# Substitutions in a minibinder against bacterial tRNA-specific adenosine deaminase

Target sequence: MDYEFFMRIALKEAIKSLKSEDVPIGAIVVKDGRIISRAHNEVEKRGDATAHAELLAIGKAIKKVGYKHLLDCTVFTTLEPCPMCAGALVLARVKTVVYSAKDPKAGAGGSVLNILSHPKLNHRIEVVSGILEEESSSLLKDFFNKLRQNNE

Starting binder sequence: QSIEDLEEMFLGDDDDEDMSIADKIRDAEEFRELLKRALRRFGDPEVRRLLRRLLRDAERLIEFYKRRQ

In silico complex, binder last:
Amino acid sequence: MDYEFFMRIALKEAIKSLKSEDVPIGAIVVKDGRIISRAHNEVEKRGDATAHAELLAIGKAIKKVGYKHLLDCTVFTTLEPCPMCAGALVLARVKTVVYSAKDPKAGAGGSVLNILSHPKLNHRIEVVSGILEEESSSLLKDFFNKLRQNNE
Amino acid sequence: QSIEDLEEMFLGDDDDEDMSIADKIRDAEEFRELLKRALRRFGDPEVRRLLRRLLRDAERLIEFYKRRQ
Repeated sequence: MDYEFFMRIALKEAIKSLKSEDVPIGAIVVKDGRIISRAHNEVEKRGDATAHAELLAIGKAIKKVGYKHLLDCTVFTTLEPCPMCAGALVLARVKTVVYSAKDPKAGAGGSVLNILSHPKLNHRIEVVSGILEEESSSLLKDFFNKLRQNNE
Repeated sequence: QSIEDLEEMFLGDDDDEDMSIADKIRDAEEFRELLKRALRRFGDPEVRRLLRRLLRDAERLIEFYKRRQ
């Protein structure tokens, strides 16, 4: 599987979040080498603190496959999942999560805590990290720099 | 990157319904305009390189579909 190709598509989704001044985070769900869903962060657009790219992407994917579990699916996300999204990914039985930038403040793929592959949960996700990390990290850093300038 | 790769990259936000060629052009053109606005906003060289790559890909896809119209 070409992780850089799919992560670039997740980054394309992240750019769409800028339309609503949302933090630029994107996610896609891949099954059998095909994208079955894509989403981007919509927290500001929806006025909903839980409208994260990962949660929206897996919700769409579940509808498309017609089953509560996303067996043999890989989720690509531009930022390490937070605890909410990591728990949702485990509940959906996702096989693999590929993430780009680490989240030192809320990352549940190893940075703050480990939910994605925690050995005591009844499902463990295979984790791949760091794919196109500099691109995702730079996008987020530049976004937050502009936001801070506006709030001076 | 092949046209097939670009098609997969630039599928719109539609719920997997088949889109007409005109719809595909419209979606790609909207994203192109978003990329142009983002290039005026972001100054980081790595971000700009990402945006320029996506812009080139969008323009190639638009040209491909316009020839098939």

The target is a bacterial tRNA-specific adenosine deaminase, and the binder is a three-helix protein of 69 residues. The site spans the target's N-terminal helix (F5 to K19), the loop residue E21, a strand (R34 to R38) and a helical stretch near the C-terminus. Its hydrophobic side chains, including I15, L18, L139 and F143, are accompanied by basic residues such as R8 and K12 and acidic ones such as E135 and D142.

All structures and effects on binding are computed predictions rather than measurements. Each trial modifies the current lead, the best design up to that point, and is compared with it.

## 1. G43D

Binder G43 lies in the loop between helices 2 and 3, where it makes a backbone hydrogen bond to target D142. Provided G43D is present, the binder's hold on the target is predicted to tighten, and the variant becomes the current lead.

D43 keeps that bond and adds a salt bridge with target K146. The charge pair probably explains the gain, which comes despite the loss of a hydrogen bond from binder E8 to the backbone of target I35.

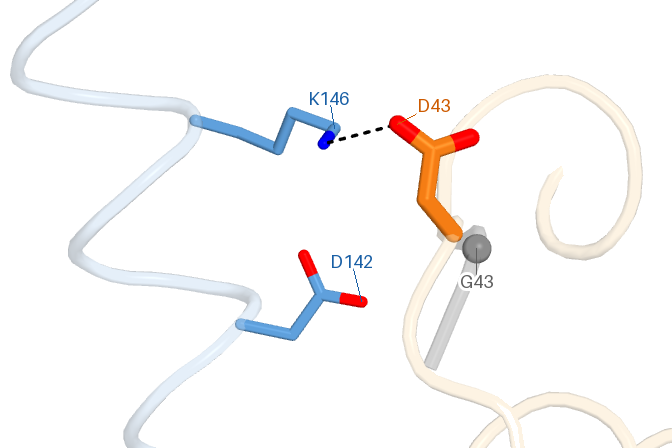
G43D with target D142 and K146, showing the old side chain in gray, the new one in orange and target residues in blue. Here and below, any dashes link polar atoms that lie close in one sampled model; the discussion ignores those that don't recur across predictions.

## 2. V47H

Binder V47, in helix 3, rests against target S138 and L139. With V47H applied, predicted binding is greatly reduced, and valine stays.

The variant cannot be placed reliably on the target, so its contacts are unknown. A larger, polar ring plausibly fits poorly where a compact hydrocarbon meets L139.

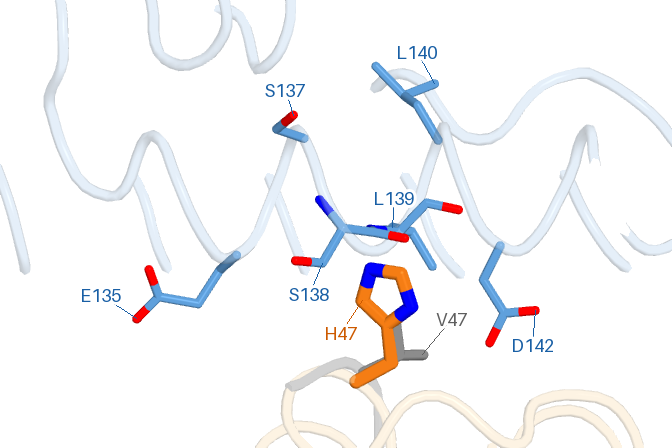
V47H laid onto the earlier design's pose, with target E135, S137, S138, L139, L140 and D142.

## 3. D13I

Binder D13, in the loop after helix 1, forms a salt bridge with target K64. If the binder takes on D13I, its engagement with the target is expected to be preserved. The current lead is unchanged.

Isoleucine gives up the charge pair and only grazes target R38, which suggests that this salt bridge contributes little.

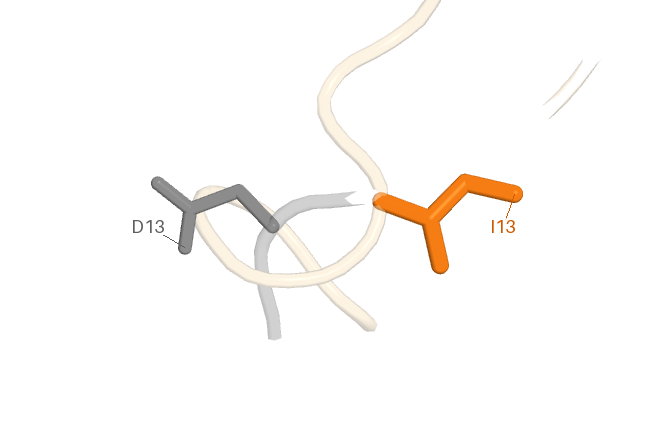
D13I, with the old binder laid onto the new pose and no target residue near enough to draw.

## 4. V47W

This trial puts tryptophan in place of binder V47, the helix 3 neighbor of target S138 and L139. V47W, when placed in the current lead, shifts computed binding very unfavorably and is discarded.

Again, no dependable bound arrangement emerges. Since both histidine and the more hydrophobic tryptophan fare badly, limited space is a likelier explanation than polarity alone.

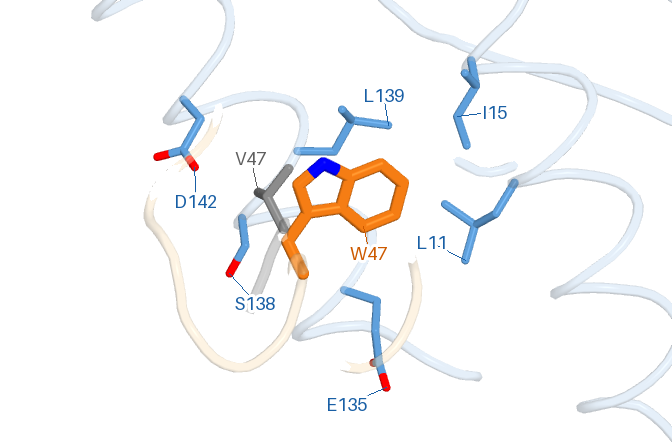
V47W with target L11, I15, E135, S138, L139 and D142.

## 5. E46V

Binder E46, early in helix 3, touches target S138 in the current lead. Provided E46V is present, the modelled hold on the target tightens, and the substitution is carried forward.

V46 lies against target E134 and E135 as well as S138. The likely benefit is that it covers this surface without bringing a negative charge close to two glutamates.

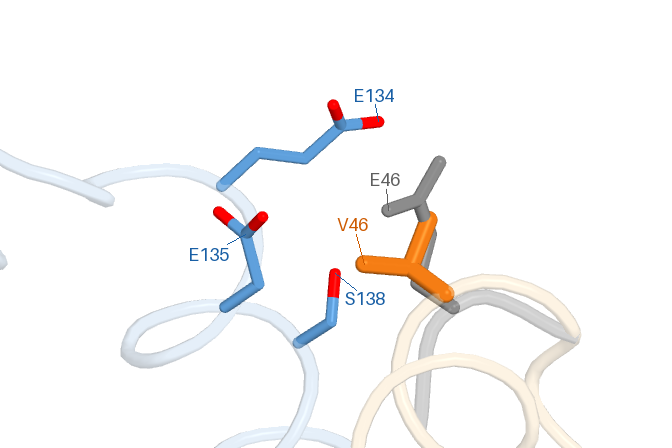
E46V with target E134, E135 and S138.

## 6. F10S/L35I

Binder F10, in helix 1, leans on target K12, while binder L35, in helix 2, only brushes target I15. With F10S/L35I applied, binding is predicted to be maintained. Neither substitution is kept.

S10 has marginal contact with target K12 and R38, and the new isoleucine has no persistent partner. Backbone hydrogen bonds appear from binder M9 to target K12 and from binder L11 to target R38, and these may offset the lost aromatic packing.

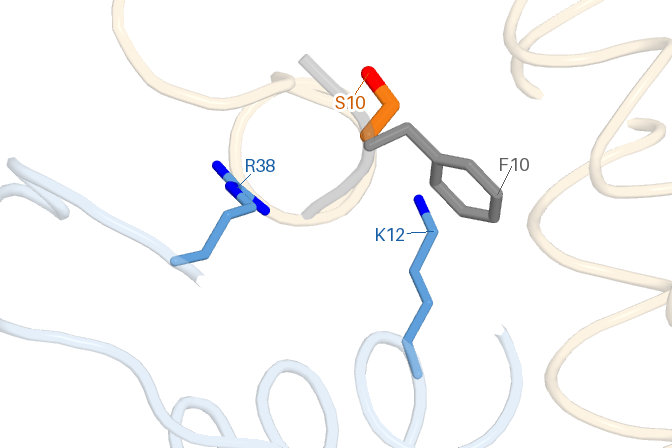
F10S with target K12 and R38.

## 7. Q1N

Q1, at the binder's N-terminus, makes only glancing contact with target F5 and R8. If the binder takes on Q1N, its computed engagement is preserved, and the current lead stands.

The shorter asparagine makes no lasting contact, but there is apparently little to lose here.

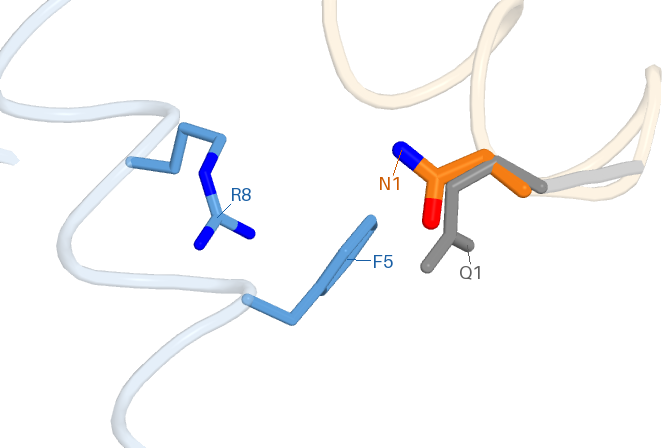
Q1N with target F5 and R8.

## 8. F64Y

Binder F64, late in helix 3, has no regular contact with the target. Placing F64Y in the current lead leaves predicted binding about where it was, so it is not adopted.

Tyrosine likewise stays clear of the target, which probably explains the tolerance. Elsewhere, binder E30 gains a salt bridge with target K19, and binder D14 loses contact with target K64.

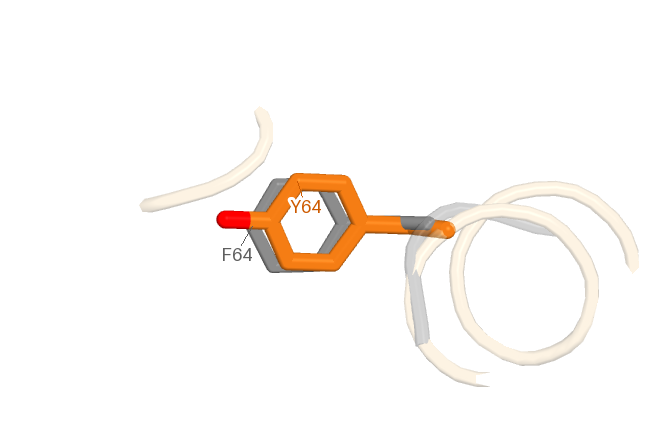
F64Y, with no target residue close enough to be shown.

## 9. L34Y/V46S

Binder L34, in helix 2, sits against target I15 and K19, while binder V46 covers target E134, E135 and S138. With L34Y/V46S present, the binder's hold is predicted to loosen sharply. The current lead retains L34 and V46.

The variant has no trustworthy placement from which to read contacts. Tyrosine may crowd the target helix, and serine may forfeit valine's packing, but neither substitution is tested alone, so the loss cannot be assigned to either.

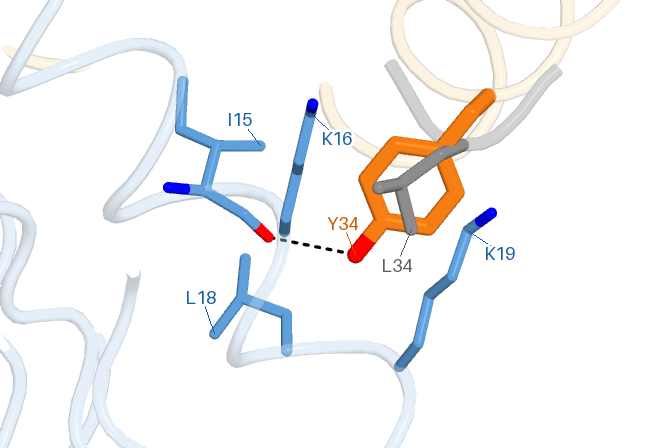
L34Y with target I15, K16, L18 and K19.

## 10. F31Y/R53G

Binder F31, in helix 2, lies across target K12, I15 and K16. Binder R53, in helix 3, touches target R8, bringing two positive charges together. With F31Y/R53G applied, modelled binding is enhanced, and both substitutions enter the current lead.

Y31 preserves the ring's contacts and adds a hydrogen bond to the backbone of target K12. G53 makes a backbone hydrogen bond to target R8, which also gains packing from binder L54 and a salt bridge with binder D57. The added hydroxyl, the relief of repulsion or both could be responsible, as the trial does not separate them.

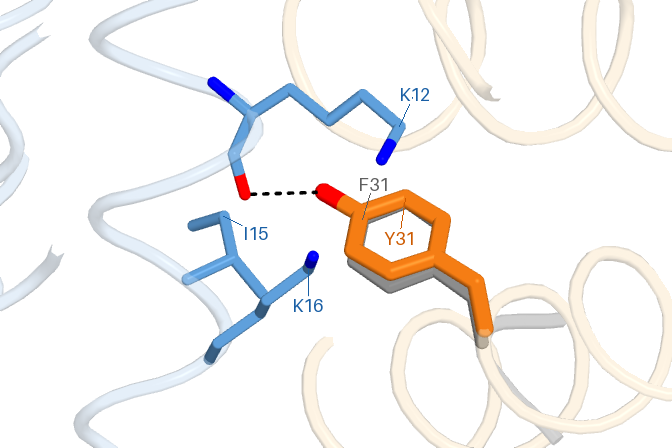
F31Y with target K12, I15 and K16.

## 11. F42Y

Binder F42, in the loop after helix 2, nestles among target L18, L139, D142 and F143. If the binder takes on F42Y, its engagement is expected to be preserved. Phenylalanine remains in the current lead.

Y42 exchanges the contact with target L139 for one with K146, and binder R41 loses its packing against target F143. The retained aromatic ring seems sufficient to cover this mostly hydrophobic patch.

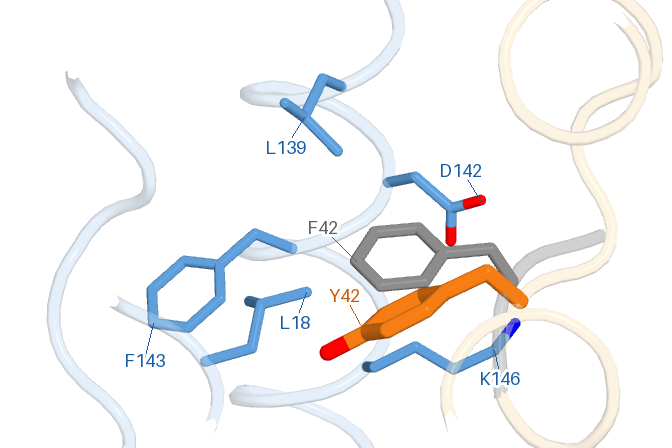
F42Y with target L18, L139, D142, F143 and K146.

## 12. R37K

Binder R37, in helix 2, has no stable partner on the target. R37K, when placed in the current lead, leaves computed binding essentially unchanged and is not retained.

Lysine finds no partner either, consistent with a charge-conserving change at a position that contributes little to the interface.

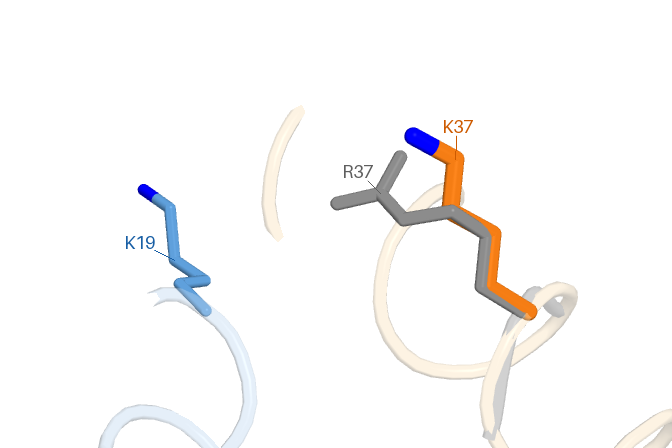
R37K with target K19.

## 13. D5L

Binder D5, in helix 1, rests on target F5. Provided D5L is present, the binder's grip is predicted to hold steady, and the current lead stays as it is.

Leucine meets the same ring. A hydrophobic side chain might seem the better partner, and the contacts do not explain why it brings no gain.

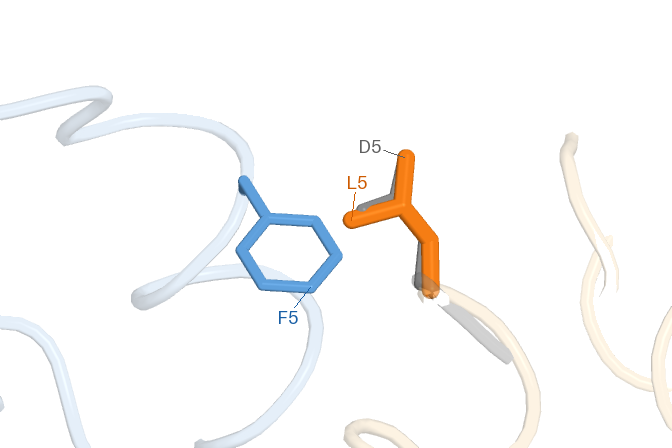
D5L with target F5.

## 14. R41W

Binder R41, at the end of helix 2, forms a salt bridge with target E21 and touches target F143. With R41W applied, predicted binding is maintained, and arginine is kept.

W41 loses the salt bridge but lies against target F143 and K146, while binder D43 also gains packing against K146. The added surface contact may roughly compensate for the missing charge pair.

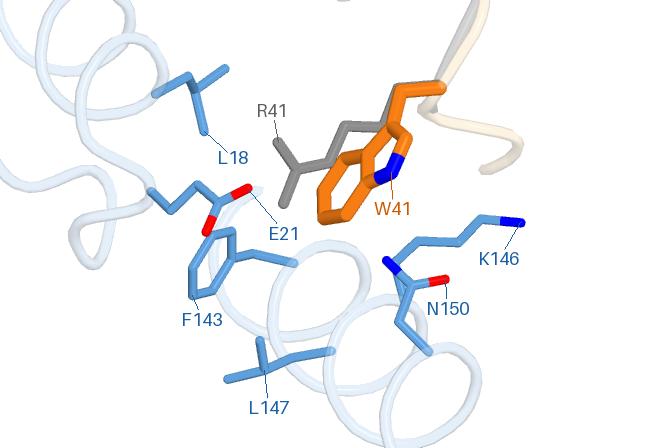
R41W with target L18, E21, F143, K146, L147 and N150.

## 15. F10E

The ring of binder F10, in helix 1, lies against target K12. If the binder takes on F10E, its modelled engagement is preserved. The substitution is not carried forward.

E10 forms a salt bridge with K12, and the backbones of binder G12 and target I35 become hydrogen bonded. Meanwhile, binder E8 loses its bond to the target I35 backbone, which is present again in the current lead, and binder L54 loses contact with target R8. These changes may balance, and together with trial 6 they suggest that position 10 does not require a ring.

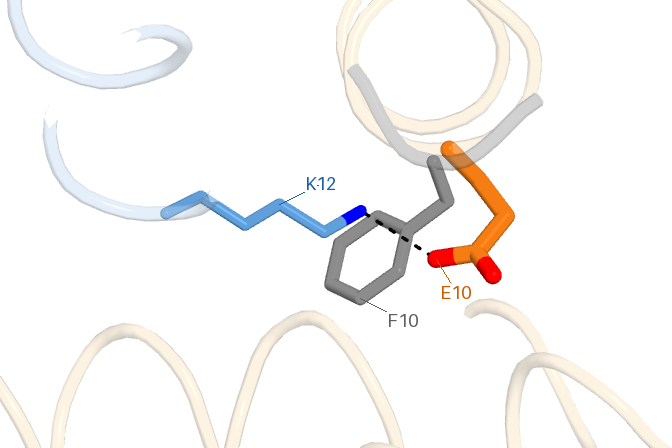
F10E with target K12.

## 16. L11A

Binder L11, in the loop after helix 1, makes a backbone hydrogen bond to target R38. L11A, when placed in the current lead, favorably shifts predicted binding and is kept.

A11 retains that bond, and binder D13 gains a salt bridge with target K60. Binder E8 loses its hydrogen bond to target I35, and binder L54 its contact with target R8. A smaller side chain may let the loop settle more comfortably, although these mixed changes do not clearly explain the gain.

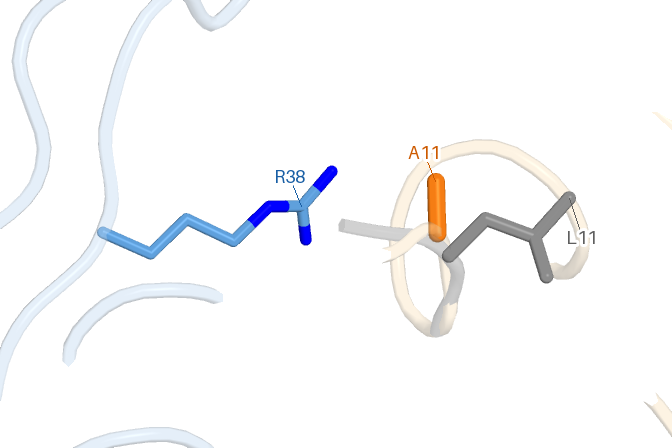
L11A with target R38.

## The resulting design and what the target favors

The best design overall carries L11A/F31Y/G43D/E46V/R53G. Its predicted binding is far better than that of the start, and its interface is modelled with confidence.

Final binder sequence: QSIEDLEEMFAGDDDDEDMSIADKIRDAEEYRELLKRALRRFDDPVVRRLLRGLLRDAERLIEFYKRRQ

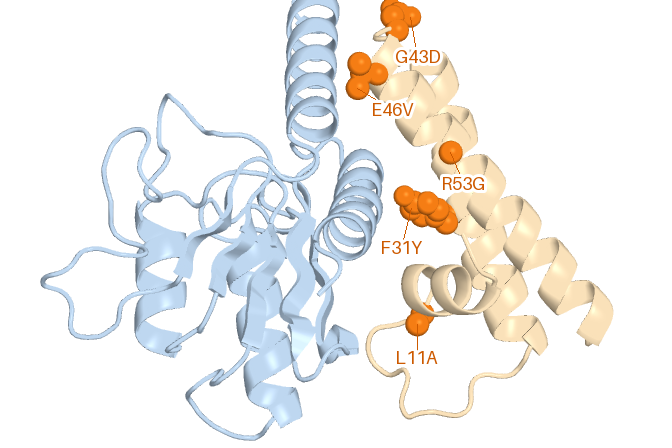
The final complex, with the target in pale blue, the binder in pale orange and side chains that differ from the start as orange spheres.

The predictions favor a hydrophobic center in which binder Y31, L34 and L51 gather around target I15, and binder F42 and V47 meet target L139. Position 47 appears to need a compact side chain such as valine, whereas position 42 accepts phenylalanine or tyrosine. An aromatic ring able to donate a hydrogen bond at 31 and leucine at 34 are the preferred choices, though both rest on paired substitutions.

Around this center, the predictions favor attention to the target's charges: aspartate at binder position 43 to pair with target K146, uncharged valine at 46 beside target E134 and E135, and possibly no positive charge at 53 near target R8. Binder positions 8, 9 and 11 hold target R38 through backbone hydrogen bonds, with alanine preferred to leucine at 11. Positions 1, 5, 10, 13, 35, 37, 41 and 64 of the binder tolerate the substitutions tried without benefiting. The changes to avoid, on these predictions, are bulky rings at position 47 and the combination of tyrosine at 34 with serine at 46.